Side-chain swaps in a minibinder against a bacterial phosphotransferase component

The target is N-acetylgalactosamine-specific phosphotransferase enzyme IIB component 1 from Escherichia coli.

Target sequence: MTSPNILLTRIDNRLVHGQVGVTWTSTIGANLLVVVDDVVANDDIQQKLMGITAETYGFGIRFFTIEKTINVIGKAAPHQKIFLICRTPQTVRKLVEGGIDLKDVNVGNMHFSEGKKQISSKVYVDDQDLTDLRFIKQRGVNVFIQDVPGDQKEQIPD

Starting minibinder sequence: GPKKTALNMKREIENDKEELMELQRLKTLVEGRIKRKGGKEPEPLMLKAILKLKIKQTQAKIAAATAARAAFMAKHGLTEAEVDAVSFN

Folding the sequences together gives this model.
Amino acid sequence: MTSPNILLTRIDNRLVHGQVGVTWTSTIGANLLVVVDDVVANDDIQQKLMGITAETYGFGIRFFTIEKTINVIGKAAPHQKIFLICRTPQTVRKLVEGGIDLKDVNVGNMHFSEGKKQISSKVYVDDQDLTDLRFIKQRGVNVFIQDVPGDQKEQIPD
Amino acid sequence: GPKKTALNMKREIENDKEELMELQRLKTLVEGRIKRKGGKEPEPLMLKAILKLKIKQTQAKIAAATAARAAFMAKHGLTEAEVDAVSFN
């Protein structure tokens, strides 16, 4: 059994949102988006809305819980060029703890909310977010901040 | 402080405006599907109706938050320049 072809994992609080999500898919050469979110995996309307975007731009899309992702991602066929989309660093940490071998994690967009501090133009974090990002980085994962393709990559703070 | 509160309000309004733009983009895509399929499929019609409601709700939320922030800034004698000079750590 070979490792699944996961081209990139992106953290974006908006999941599949606007041209940013579509542009990243095209840029990395992915043909399958896997949205990993326990809420969306059980939300038929959100799945249908994101599905309209995928249909329009010609890529596949799947909606999994964290547990299902851990259990099934290793069964992906070699031709499936996977783009993982996660809402938060906590989701990505759980995937890593579940044994998924991630190479690159892009911190793309994390919204402001009360109690969060800004670490990049589009990225706001609390202490738990930083703890989870540092955990992921300590496991050898390349963690970088980049909103859109073409931006300079930034590192998370020490 | 009042400056930081006004900045936080601005950022929350920006999040809502991004959501509004996405809802409008999705409605355009759904409308395109309806046009290509002759307007008879129940699922895209349902999605369009849901998006119209979400757009209306989001527009109302933005309007209310914008007014509340303007009132807050006037109450505290704040300018946008003062608010924009605030940094977060």

All structures and binding effects here are computed predictions, not laboratory measurements.

Step 1 swaps binder Asn15 to Glu in helix 1 and Leu51 to Ile in helix 2, and predicted binding is essentially unchanged. Like the asparagine, Glu15 rests on target His111 and hydrogen bonds to the backbone of target Phe112, while Ile51 keeps the leucine's contact with target Leu49. Each replacement appears to do the old job, and the starting design remains the running best.

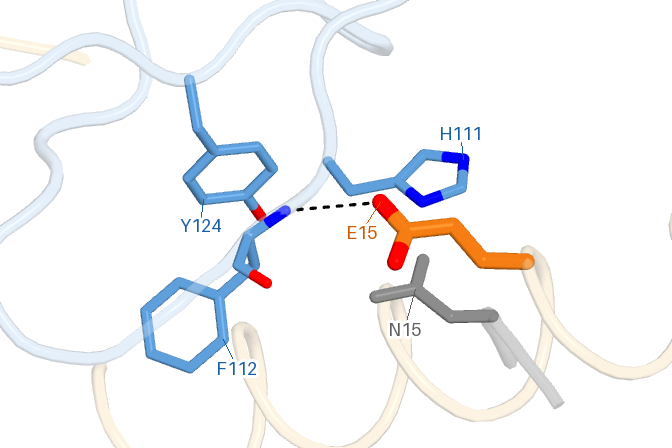
Binder Asn15 to Glu, with the old side chain gray, the new one orange, and target His111, Phe112 and Tyr124 blue. Only one of the repeated predictions is pictured each time, with dashes for its possible hydrogen bonds; the text goes by what most predictions agree on, which may be fewer bonds.

Step 2 changes Phe88 to Asp in the loop at the binder's end, and the variant scores above the running best. The phenylalanine only grazes target Gln118, whereas the aspartate hydrogen bonds to that residue's backbone and lies against target Lys117. A small, negative hydrogen-bond acceptor plausibly suits this polar strand better than a nonpolar ring. Asp88 is carried forward.

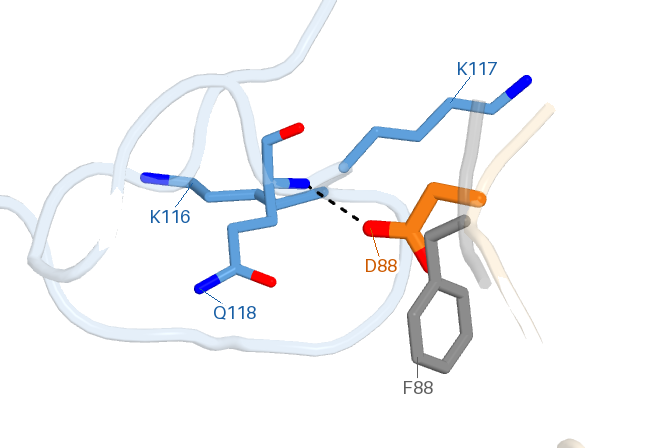
Binder Phe88 to Asp beside target Lys116, Lys117 and Gln118.

Step 3 pairs binder Glu43 to Gln, in helix 2, with Asp88 to Gln, and it ranks lower. Gln43 still touches target Lys48 but cannot form the glutamate's salt bridge. Gln88 loses both the contact with target Lys117 and the bond to the target Gln118 backbone. Removing either acid could account for the decline, and neither swap is kept.

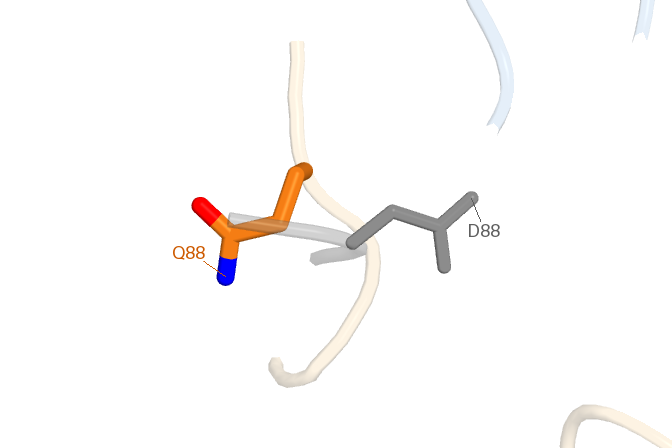
Binder Asp88 to Gln, with the old binder overlaid on the new pose and no target residue near enough to draw.

Step 4 makes two swaps in binder helix 1, Arg11 to Gln and Leu26 to Lys. Predicted binding is greatly reduced. Arg11 lies against target Phe112 and Tyr124 and hydrogen bonds to target Gln118 and Tyr124; the shorter glutamine retains only the bond to the tyrosine. Lys26, like the leucine, makes only glancing contact, but it brings a charge near nonpolar target Leu49, Met50 and Ile52. Both changes may be costly, and the pair is dropped.

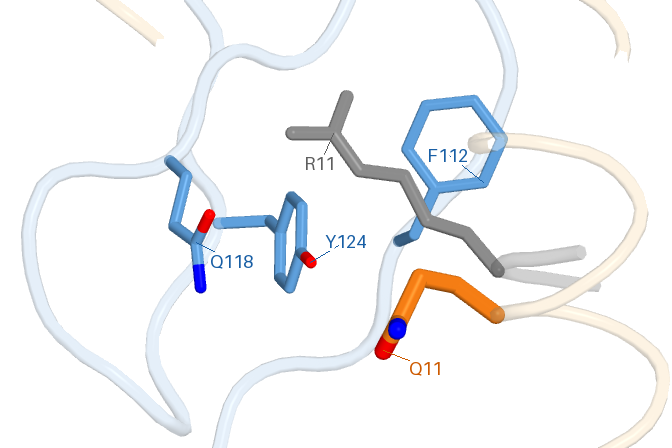
Binder Arg11 to Gln with target Phe112, Gln118 and Tyr124.

Step 5, Met46 to Arg and Leu47 to Ile in binder helix 2, ranks about level with the running best. Position 46 only skims target Ile45 with either side chain, which may explain its tolerance. Ile47 keeps the leucine's contact with target Lys48 but lets go of target Leu49, with no evident net cost. Neither swap is retained.

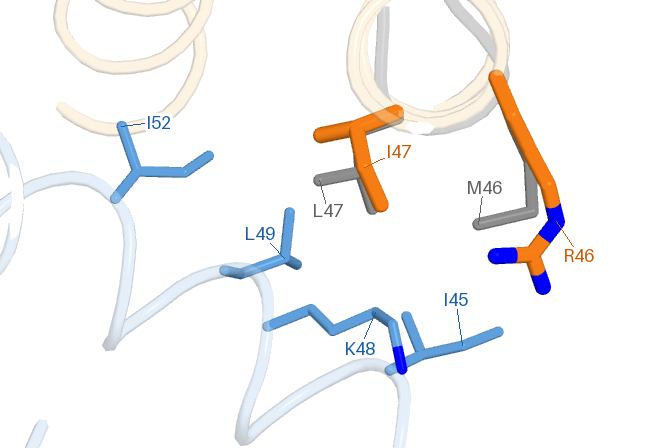
Binder Met46 to Arg and Leu47 to Ile near target Ile45, Lys48, Leu49 and Ile52.

Step 6 swaps binder Asp88 to Trp, which is predicted to impair binding. The bulky ring merely brushes target Gln118, giving up the backbone hydrogen bond there and the contact with target Lys117. Because this swap is made alone, it supports the inference that the loop position prefers a small acid to a large aromatic group. Asp88 stays.

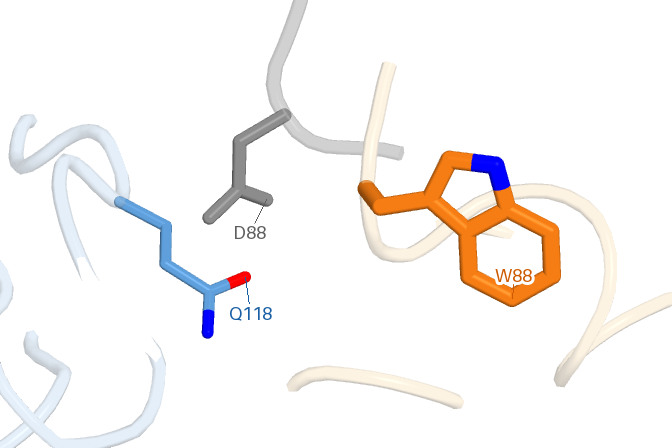
Binder Asp88 to Trp near target Gln118, with the old binder overlaid on the new pose.

Step 7 changes Arg25 to Leu and Arg33 to His in binder helix 1, leaving predicted binding about the same. Leu25 stays against target Gly18 but lacks the arginine's hydrogen bond to target Thr53. His33 still meets target Ile52 and replaces a salt bridge to target Glu55 with a hydrogen bond. Neither arginine seems essential, though both remain in the running best.

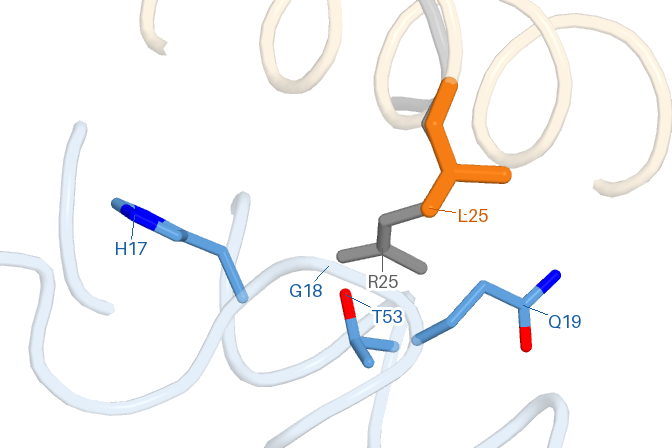
Binder Arg25 to Leu among target His17, Gly18, Gln19 and Thr53.

Step 8 combines binder Asn8 to Leu, in helix 1, with Leu47 to Trp, and scores far below the running best. Leu8 extends the asparagine's contact with target Phe112 to target Ser113 and Glu114. Trp47 leaves target Lys48 and Leu49 for target Ile52, and binder Arg11 loses its hydrogen bonds. The large ring may shift how the binder sits, although the two swaps cannot be judged separately. Both are discarded.

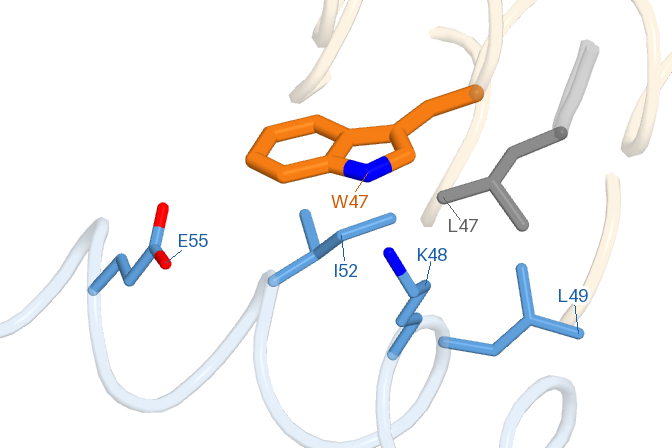
Binder Leu47 to Trp with target Lys48, Leu49, Ile52 and Glu55.

Step 9 swaps Glu22 to Asp and Arg25 to Phe in binder helix 1, and the design ranks slightly higher. Position 22 stays against target His17 while trading a hydrogen bond to the target Gly18 backbone for a salt bridge with target Arg14. Phe25 gives up the bond to target Thr53 but covers target Gln19 and Tyr57 as well as Gly18. The new charge pair, the ring's broader surface or both may supply the small gain. Both swaps join the running best.

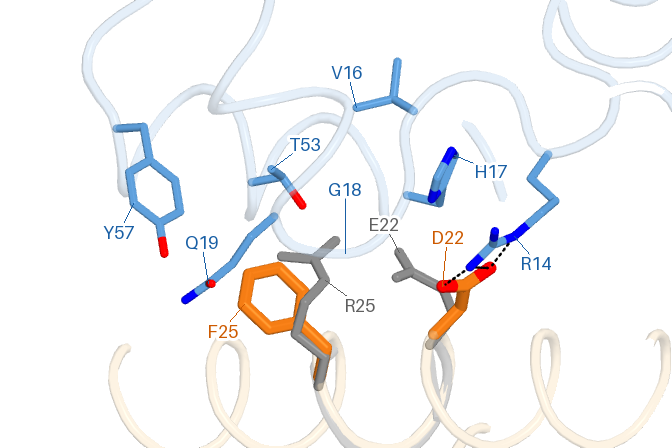
Binder Glu22 to Asp and Arg25 to Phe, with target residues including Arg14, His17, Gly18 and Tyr57.

Step 10, Leu29 to Gln and Arg33 to Ile in binder helix 1, makes little difference to predicted binding. Leu29 touches target Thr53 and Tyr57; the glutamine loses the tyrosine but hydrogen bonds to the threonine. Ile33 rests on target Ile52 and Glu55 without the old salt bridge, and binder Lys37 pairs with that glutamate instead. These exchanges may cancel, and the running best stands.

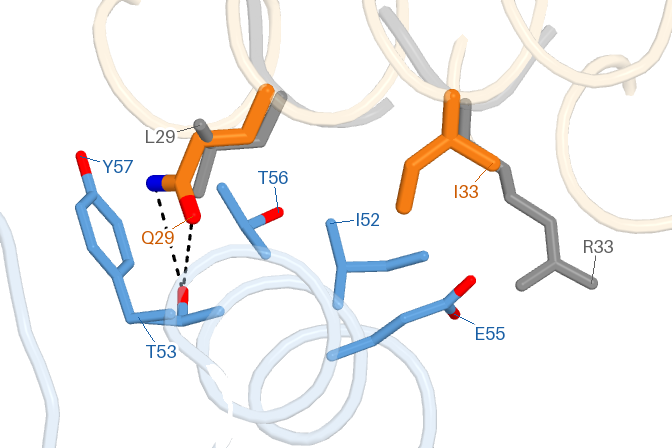
Binder Leu29 to Gln and Arg33 to Ile facing target Ile52, Thr53, Glu55, Thr56 and Tyr57.

Step 11 joins binder Glu43 to Gln with Asn89 to Tyr in the terminal loop, and the ranking hardly moves. Gln43 again loses the salt bridge to target Lys48, while Tyr89 leans on target Lys117 in place of a backbone hydrogen bond. Unless the tyrosine compensates, that bridge is dispensable, which suggests that position 88 matters more in step 3. Neither swap is kept.

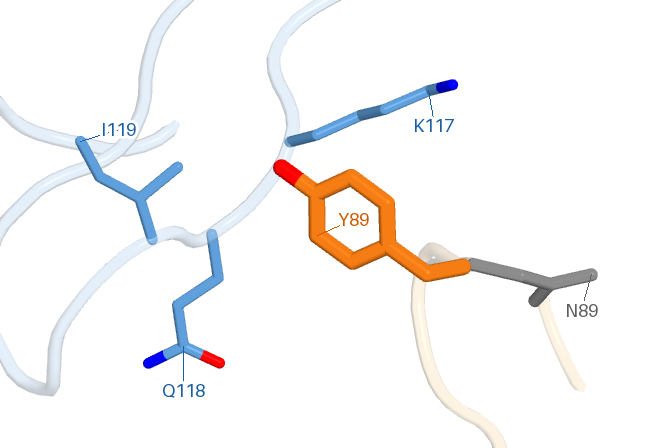
Binder Asn89 to Tyr alongside target Lys117, Gln118 and Ile119.

Step 12 changes only Glu12 to Leu in binder helix 1, and predicted binding is effectively unchanged. Both side chains lie against target Phe112, so this contact probably depends on carbon atoms meeting the ring more than on charge. The running best keeps Glu12.

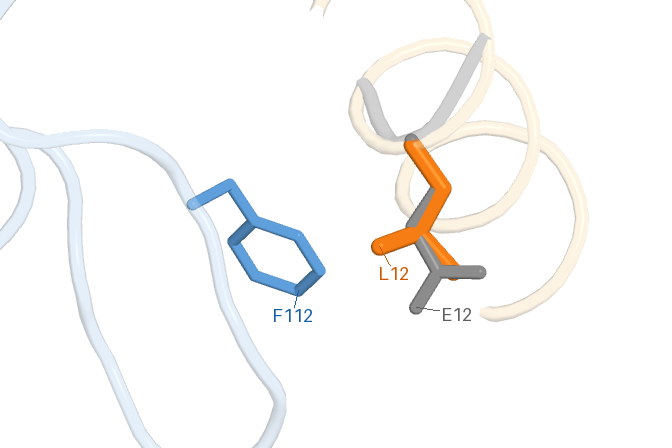
Binder Glu12 to Leu next to target Phe112.

Step 13 swaps Glu18 to Asp and Met21 to Glu in binder helix 1, a pair predicted to improve binding slightly. Asp18 preserves the salt bridge to target Arg14 and the hydrogen bond to target His111, and now nestles against that histidine, though a bridge to target Lys122 is lost. Met21 has no lasting contact, whereas Glu21 also pairs with target Arg14. Surrounding this positive side chain with acids is a plausible source of the gain, but neither swap is tested alone. Both are carried forward.

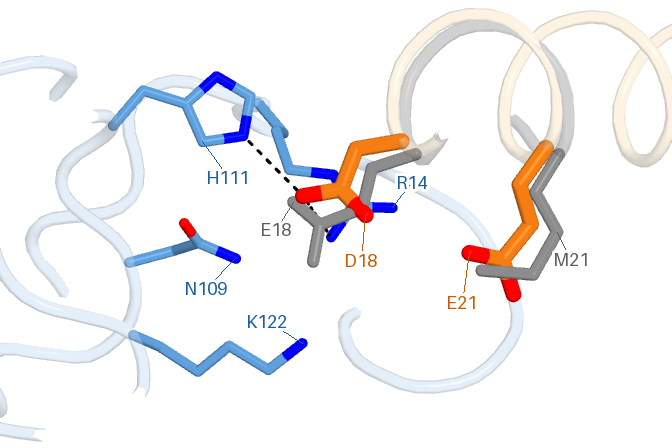
Binder Glu18 to Asp and Met21 to Glu with target Arg14, Asn109, His111 and Lys122.

Step 14 applies binder Arg11 to Gln and Leu26 to Lys to the updated running best, and the result scores below it. This time Gln11 keeps the arginine's contacts with target Phe112 and Tyr124. Lys26 retains the leucine's contact with target Leu49, adds target Met50 and bonds to the target Val16 backbone, while binder Glu21 and Asp22 lose their bridges to target Arg14. The lysine may disturb the acidic cluster, although the glutamine could contribute. The pair is set aside.

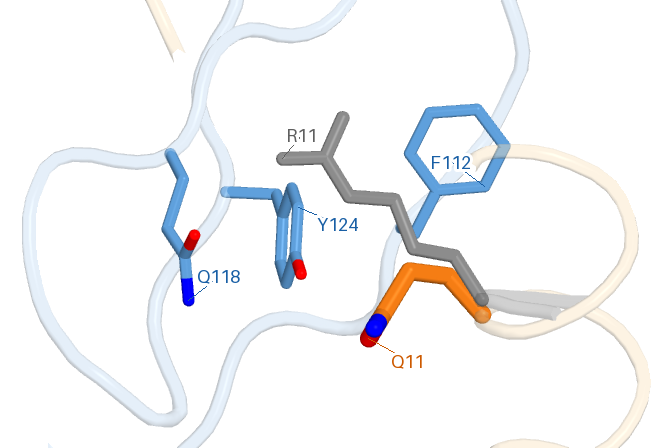
Binder Arg11 to Gln beside target Phe112, Gln118 and Tyr124.

Step 15 combines binder Arg11 to Val with Leu47 to Trp, and predicted binding is reduced. Valine still touches target Phe112 and Tyr124, but its side chain cannot hydrogen bond to the tyrosine. Trp47 keeps target Lys48 and Leu49 while exchanging target Ile45 for Ile52. The missing bond or the extra bulk against the target helix could be responsible, and neither swap is retained.

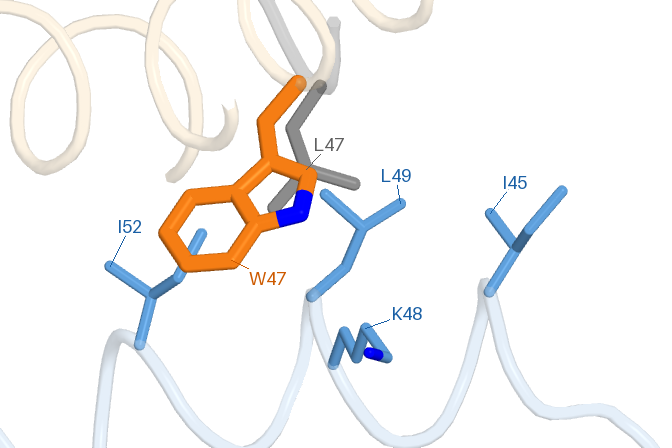
Binder Leu47 to Trp facing target Ile45, Lys48, Leu49 and Ile52.

Step 16, binder Asp22 to Lys alone, ranks lower. The lysine remains against target His17 but loses the salt bridge to target Arg14, and binder Asp18 loses its bridge to that arginine too. A positive charge probably disrupts the acidic surroundings that suit the arginine. Asp22 stays.

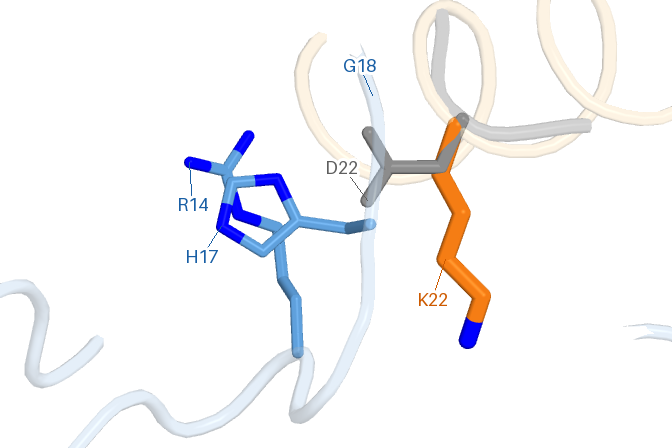
Binder Asp22 to Lys near target Arg14, His17 and Gly18.

Step 17 changes Val30 to Ala and Arg33 to Ile in binder helix 1, and scores on a par with the running best. The small alanine scarcely reaches target Ile52, which the valine contacts. Ile33 gives up the salt bridge to target Glu55 but settles against that residue and target Ile52, perhaps replacing the lost nonpolar contact. The swaps are not carried forward.

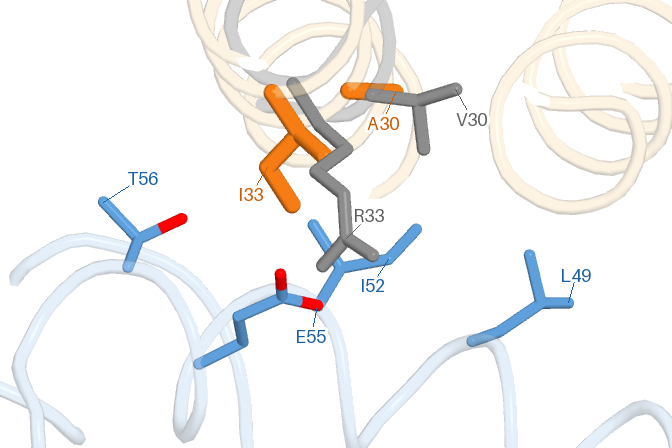
Binder Val30 to Ala and Arg33 to Ile with target Leu49, Ile52, Glu55 and Thr56.

Step 18 swaps binder Arg11 to Tyr and Asp88 to Tyr, which together are predicted to impair binding. Tyr11 still meets target Phe112 and Tyr124, and Tyr88 still meets target Lys117, but the hydrogen bonds to target Tyr124 and the target Gln118 backbone disappear. Surface contact apparently fails to replace polar bonding at one or both sites, and both swaps are dropped.

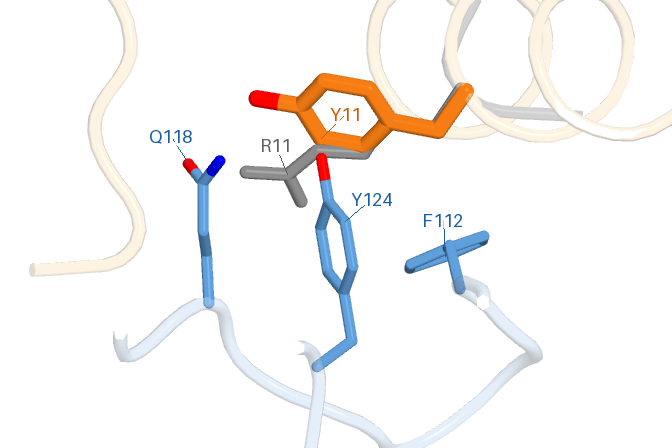
Binder Arg11 to Tyr among target Phe112, Gln118 and Tyr124.

The best design overall comes from step 13 and ranks far higher than the start. It carries Glu18 to Asp, Met21 to Glu, Glu22 to Asp, Arg25 to Phe and Phe88 to Asp.

Final minibinder sequence: GPKKTALNMKREIENDKDELEDLQFLKTLVEGRIKRKGGKEPEPLMLKAILKLKIKQTQAKIAAATAARAAFMAKHGLTEAEVDAVSDN

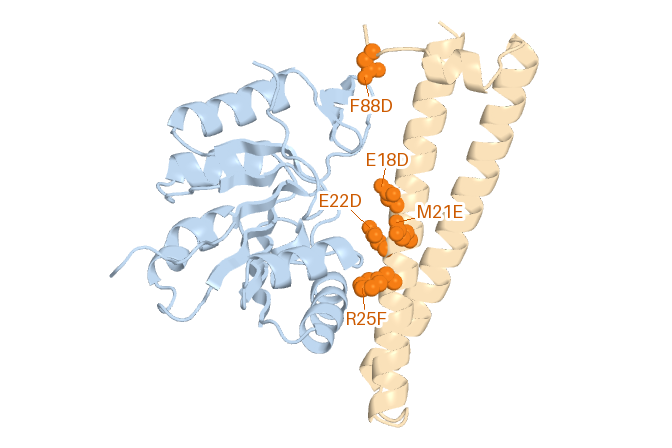
The whole final complex, with the target pale blue, the binder pale orange and side chains that differ from the start as orange spheres.

Against this target, the predictions favor acids at binder positions 18, 21 and 22, gathered around target Arg14, alongside a phenylalanine at 25 that covers target Gly18 and Tyr57. At binder position 88 they favor aspartate, which bonds to the target Gln118 backbone and outranks phenylalanine and tryptophan in single swaps. They also appear to favor binder Arg11 against target Phe112 and Tyr124: every variant replacing it ranks lower, though each carries a second swap.

Along the target helix bearing Ile45, Leu49, Ile52 and Tyr57, the favored design places medium-sized nonpolar side chains at binder positions 26, 29, 30, 47, 50 and 51. Modest changes are often tolerated there, as are the replacements tried at binder positions 12, 15, 33 and 46, and the salt bridges from binder positions 33 and 43 seem optional. The predictions argue against lysine at binder position 22 and large aromatic groups at 88 and, on the less certain evidence of paired swaps, against lysine at 26 and tryptophan at 47.